# Editing a minibinder against a Lysobacter aldehyde-activating protein

The binder covered a surface of the Lysobacter aldehyde-activating protein where a helical stretch, rich in both nonpolar and charged side chains, met neighboring strands and loops. Nothing here was measured: every structure and outcome was computed.

Target sequence: MALQPLTGSCHCQRLQLTLHGSLQPAESSPRACDCSFCQAHAAAWVSDPDGELVVTASDADALGRYRQGSESAEFLLCRHCGMLLAVVFATDEGMRGAVNVRCLANAGEFAPEQTVSPQQLAPEVRRERWRSLWTPVRIEVRS

Starting binder, 76 residues: GSSDEEEVEAYFRYFDQERRETAGNPRYAKRYAKLIMRILERLMKKYPDNGKVMKMLRYYYRRAEKAYAEAEAAAQ

The predicted pose of the binder on its target:
Amino acid sequence: MALQPLTGSCHCQRLQLTLHGSLQPAESSPRACDCSFCQAHAAAWVSDPDGELVVTASDADALGRYRQGSESAEFLLCRHCGMLLAVVFATDEGMRGAVNVRCLANAGEFAPEQTVSPQQLAPEVRRERWRSLWTPVRIEVRS
Amino acid sequence: GSSDEEEVEAYFRYFDQERRETAGNPRYAKRYAKLIMRILERLMKKYPDNGKVMKMLRYYYRRAEKAYAEAEAAAQ
């Protein structure tokens, strides 16, 4: 049986994302981080550690990046419409990340979200958690 | 000391709470259990001479092993 990817975008469509893998929305509770940044965006995160996340930007100017500190993961936002699409983290084996469920076309199909507080973890433990649970990421800038 | 015991308890509570959010997906549950085992192995190296902490860590490690085996069986 072929698995269909999950797709989404920012509001203006300049950033698009495709999450390949076997994640089933109805069986997945998005992780709503309770840090102030994620709360301000009403963000909730999903990932598939055995999948692949492709983030496509229509041009280099469309892709915004924000990191709260040098040991923090990096948020990917649309610089034109302001939507928060993804969070990423570089490892020695490549980039990994999670998708903001709010940007997915089928966001309403997901199980109820659950609050998480990953900021309570020491930085090295947070990085281990990201390495274990997040999705391999590829970022493509068109033209 | 007692602050070391509190640290170990806090990590376990955090991971146990987050693990429950993925209980319906055996693949993710297996990965959470493996992550917990890795964290506990590191803590065992951090507190090798603290008998109380080591006893707690071994207890939690056995629980994580059981959770891993259950998730693995469910994923088959």

Each step edited the parent sequence, meaning the best design up to that point, and was compared with it. Target residues are marked as such; all others are the binder's.

## Step 1: E18W

E18, in helix 1, lay against target V116 and formed a salt bridge with target R129. The predicted outcome of E18W for engagement of the target was a loss. The variant could not be placed reliably, perhaps because a bulky indole had replaced a well-paired charge.

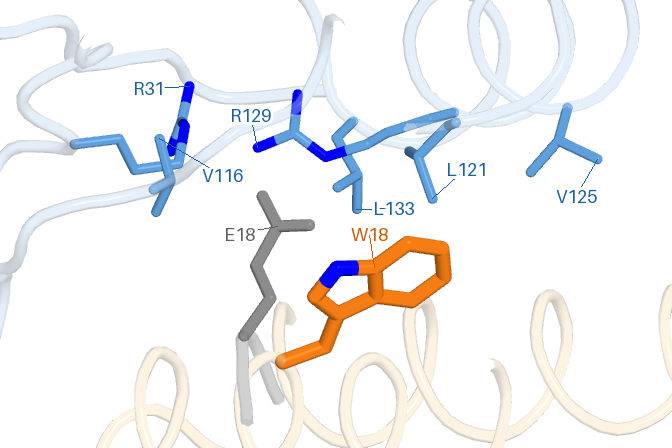
E18W near target V116 and R129, with the old side chain gray, the new one orange and target residues blue. Here and below, any dashes link polar atoms that lie close in one sampled model; the description keeps to bonds found in a majority of the models.

## Step 2: Y14H and R27N

Y14, in helix 1, covered target S117, P118 and L121. R27, in helix 2, hydrogen-bonded to target S22 and paired with target D48 and D50. All told, the variant was predicted to bind more weakly. Its position was uncertain; a smaller ring, the lost charge or both could have been responsible.

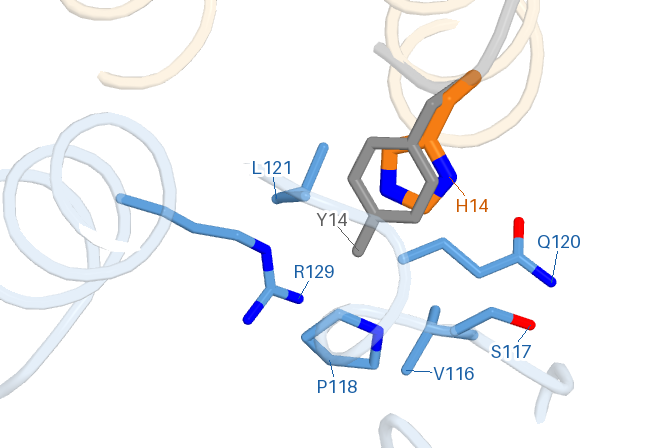
Y14H near target S117, P118 and L121.

## Step 3: Y28V and Y32F

In helix 2, Y28 touched target D48 and P49 and hydrogen-bonded to the target S47 backbone, while Y32 rested on target L133. The pair came out looser than the parent sequence in the prediction. No dependable binding arrangement emerged, leaving the cause open.

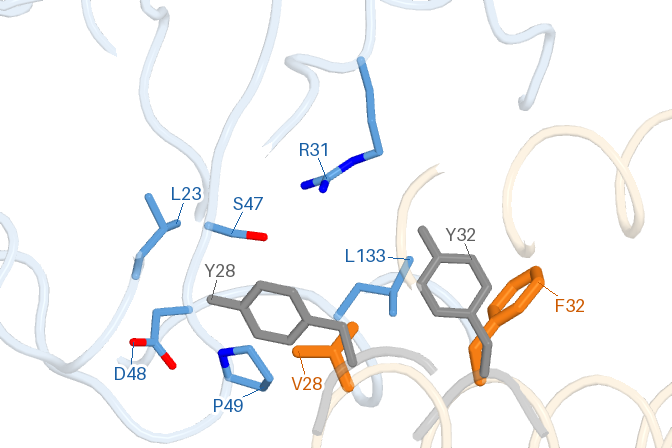
Y28V and Y32F near target S47, P49 and L133.

## Step 4: E21V

E21, in helix 1, lay against target R31 and Q114 without forming a salt bridge. The predicted outcome of E21V was a large improvement, and it was carried forward.

Valine kept both contacts and added target S29. Q17 gained hydrogen bonds to target S117, and E18 paired with target R31. A compact nonpolar group probably fitted against these strands without the cost of stripping water from a carboxylate.

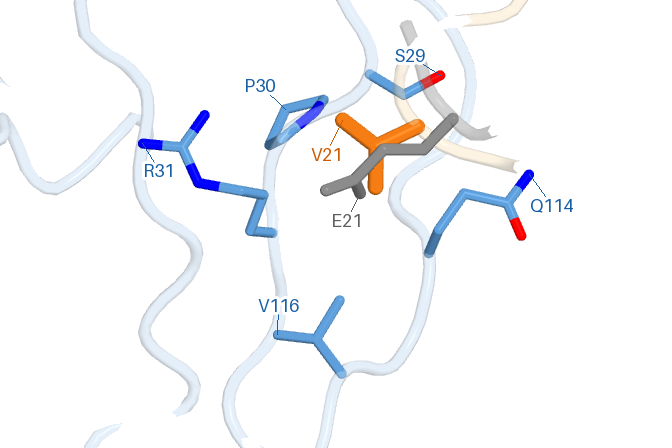
E21V near target S29, R31 and Q114.

## Step 5: R20Y and R42M

R20, in helix 1, touched target Q114; R42, in helix 2, formed a salt bridge with target E128. Overall, the variant was expected to bind more weakly. Y20 found no lasting partner, M42 touched target E124, and Y14 lost a hydrogen bond to target R129. Losing the salt bridge may have contributed.

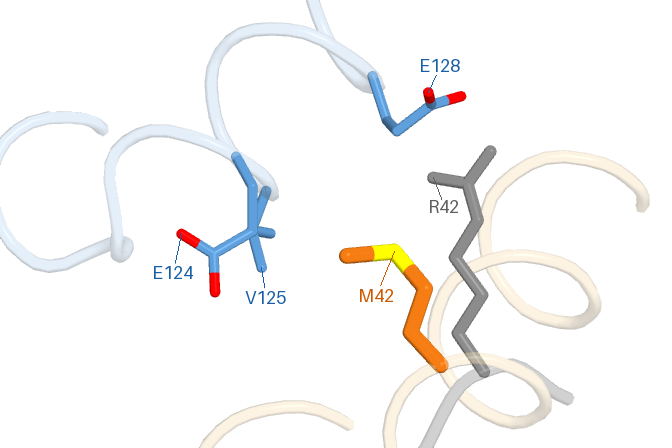
R42M near target E124 and E128.

## Step 6: R20E and T22Y

In helix 1, R20 touched target Q114, while T22 had no consistent partner. This pair was modelled as tighter than the parent sequence, and both edits were kept.

E20 only grazed target Q114, as Y22 did target R31 and L133. Backbone atoms of target S47 and S132 gained hydrogen bonds from Y28 and binder R31, respectively, while Q17 lost its bonds to target S117. The benefit may have been indirect and could not be assigned to either edit.

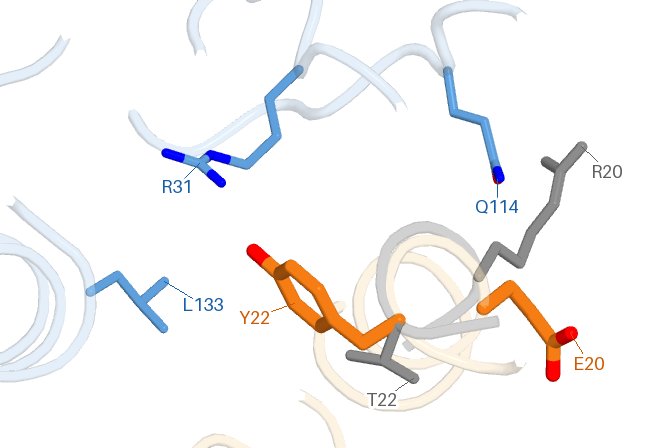
R20E and T22Y near target R31, Q114 and L133.

## Step 7: Y22I and R42E

Y22 brushed target R31 and L133, and R42 paired with target E128. The predicted outcome for target engagement was a large loss. I22 made similarly light contacts, but E42 had no stable partner. Repulsion from target E128 was plausible, though the missing ring could also have mattered.

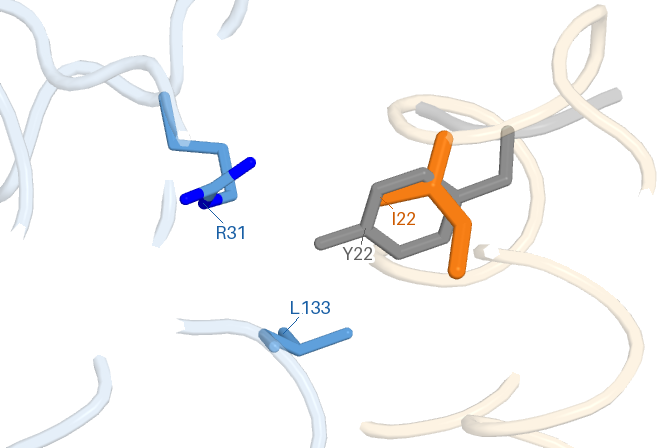
Y22I near target R31 and L133.

## Step 8: Y22E

Y22, lightly touching target R31 and L133, was now edited alone. All told, Y22E was predicted to bind far more weakly. Glutamate formed a salt bridge with target R31, while binder R31 lost its bond to target S132. The ring apparently mattered more than its slight contacts suggested, and a charge pair did not replace it.

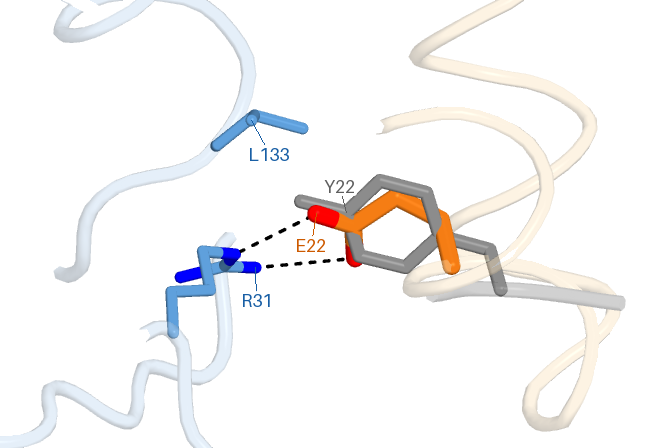
Y22E near target R31 and L133.

## Step 9: Y11E and Y14T

In helix 1, Y11 rested on target L121 and V125; Y14 covered target S117, P118 and L121 and hydrogen-bonded to target R129. The pair was computed to be much looser than the parent sequence.

E11 kept its neighbors and bonded to the target A122 backbone, but T14 reached only target L121. This largely nonpolar patch probably preferred broad rings to small or charged groups.

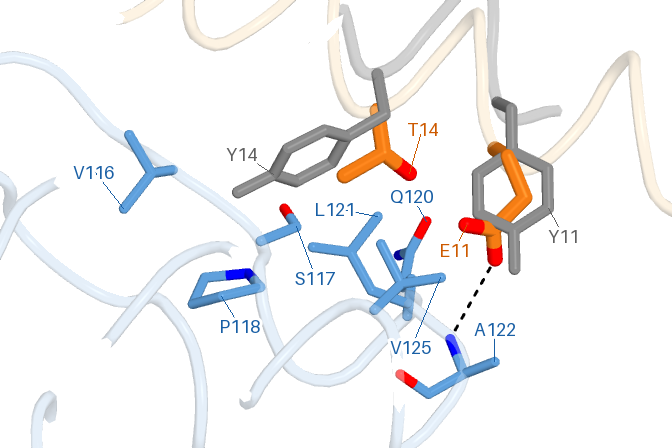
Y11E and Y14T near target P118, L121, A122 and V125.

## Step 10: Y14F and R42W

Y14 lay over target S117, P118 and L121 and bonded to target R129; R42 paired with target E128. The predicted outcome was a loss. F14 preserved the packing without the hydrogen bond, and W42 lay on target E124 and V125 without the salt bridge. Either missing polar interaction could explain it.

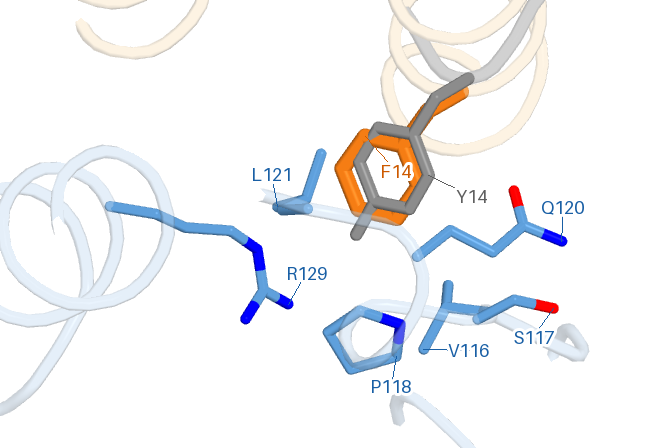
Y14F near target P118, L121 and R129.

## Step 11: L35I

L35, in helix 2, nestled against target E128, R129 and S132. On balance, L35I was expected to bind more weakly. Isoleucine touched target S132 and L133 instead, and hydrogen bonds from R27 and Y28 disappeared. Branching closer to the backbone may have changed how the helix sat.

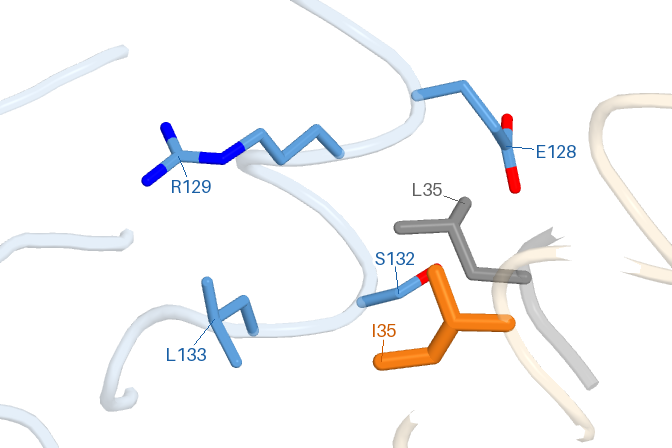
L35I near target E128, R129, S132 and L133.

## Step 12: A10S

A10, in helix 1, had no regular contact with the target. A10S was indistinguishable from the parent sequence in the prediction and was not kept. Serine likewise stayed clear, which probably explained the indifference.

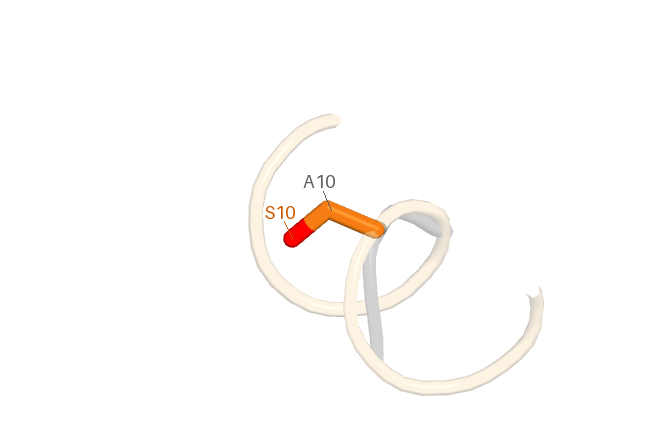
A10S, with no target residue close enough to draw.

## Step 13: R31S and I39L

In helix 2, binder R31 touched target P49, paired with target D50 and bonded to the target S132 backbone; I39 met target V125. The predicted outcome was a large loss.

S31 only skimmed target P49 and S132, whereas L39 kept target V125 and added target E128. Losing arginine's reach and charge seemed the likelier cause, though neither edit was tried alone.

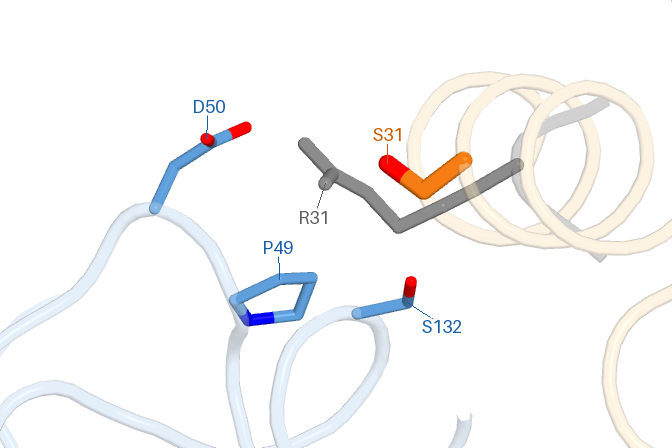
R31S near target P49, D50 and S132.

## Step 14: Y11V and N25L

Y11 covered target L121 and V125, while N25, in the loop after helix 1, grazed target E27 and S28. Altogether, the variant was predicted to bind far more weakly. L25 lay against target E27, but V11 scarcely reached target L121. As in step 9, uncovering this patch may have been costly.

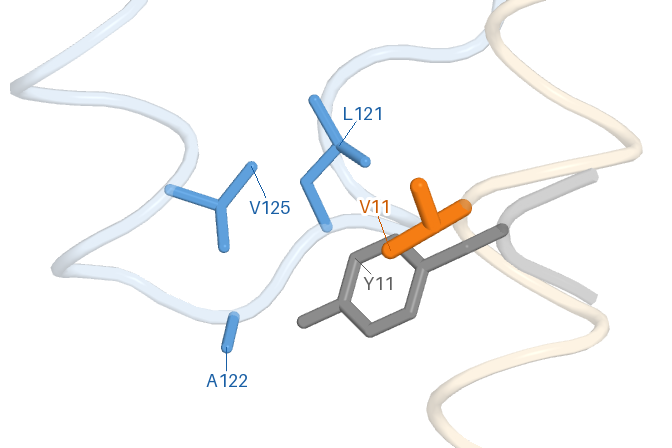
Y11V near target L121 and V125.

## Step 15: Y28M and R63Q

Y28 touched target P49 and bonded to the target S47 backbone; R63, in helix 3, made no sustained contact. The pair was modelled as tighter than the parent sequence and was carried forward.

M28 kept target P49 without the hydrogen bond, and Q63 stayed clear. N25 gained contact with target E27 and L35 with target L133, although binder R31 neared the similarly charged target R96. Flexible methionine may have eased the fit, but its effect was not isolated.

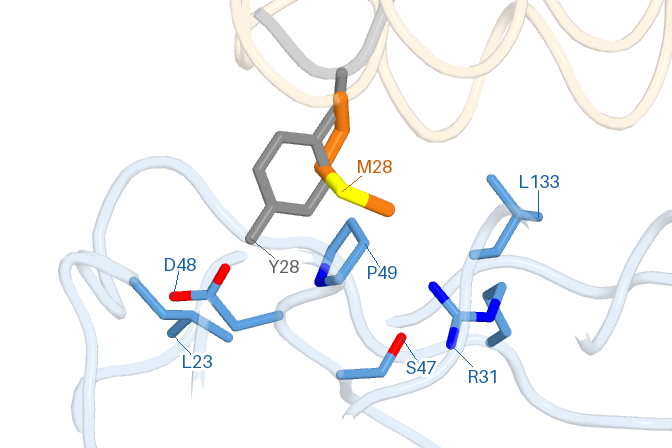
Y28M near target S47 and P49.

## Step 16: G24F

G24, in the loop after helix 1, grazed target E27. The predicted outcome of G24F was essentially no change, and it was not kept. Phenylalanine also just brushed target E27, apparently finding little to bury against, while Y22 lost contact with target R31.

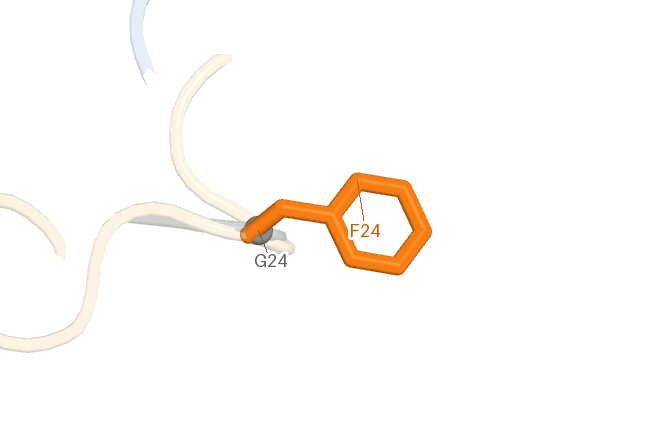
G24F, with no target residue close enough to draw.

## What this target wants from a binder

The best design came from step 15 and carried R20E, E21V, T22Y, Y28M and R63Q. Its interface was modelled with confidence, and its predicted binding was far stronger than the starting binder's.

Final sequence: GSSDEEEVEAYFRYFDQEREVYAGNPRMAKRYAKLIMRILERLMKKYPDNGKVMKMLRYYYRQAEKAYAEAEAAAQ

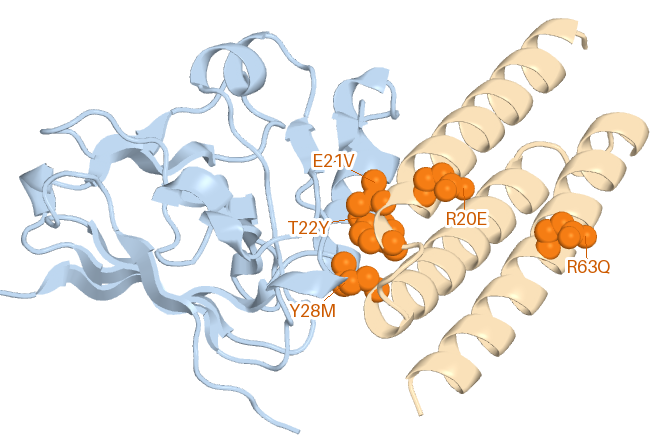
The final complex, with the target pale blue, the binder pale orange and changed side chains as orange spheres.

In helix 1, the predictions favored tyrosines at 11 and 14 over the patch around target L121, and glutamate at 18 opposite target R129. Compact valine at 21, against target S29 and Q114, gave the clearest single gain. Tyrosine suited position 22, beside target R31.

In helix 2, they favored leucine at 35 against the target helix, and arginines at 31 and 42 facing target D50 and E128. R27, M28, Y32 and I39 completed the interface at target S22, P49, L133 and V125, respectively. Apart from position 35, this evidence came from paired edits, as did that for 11 and 14.

The predictions argued against tryptophan at 18, glutamate at 22 and isoleucine at 35, and more tentatively against shrinking the helix 1 tyrosines or removing arginines paired with target acids.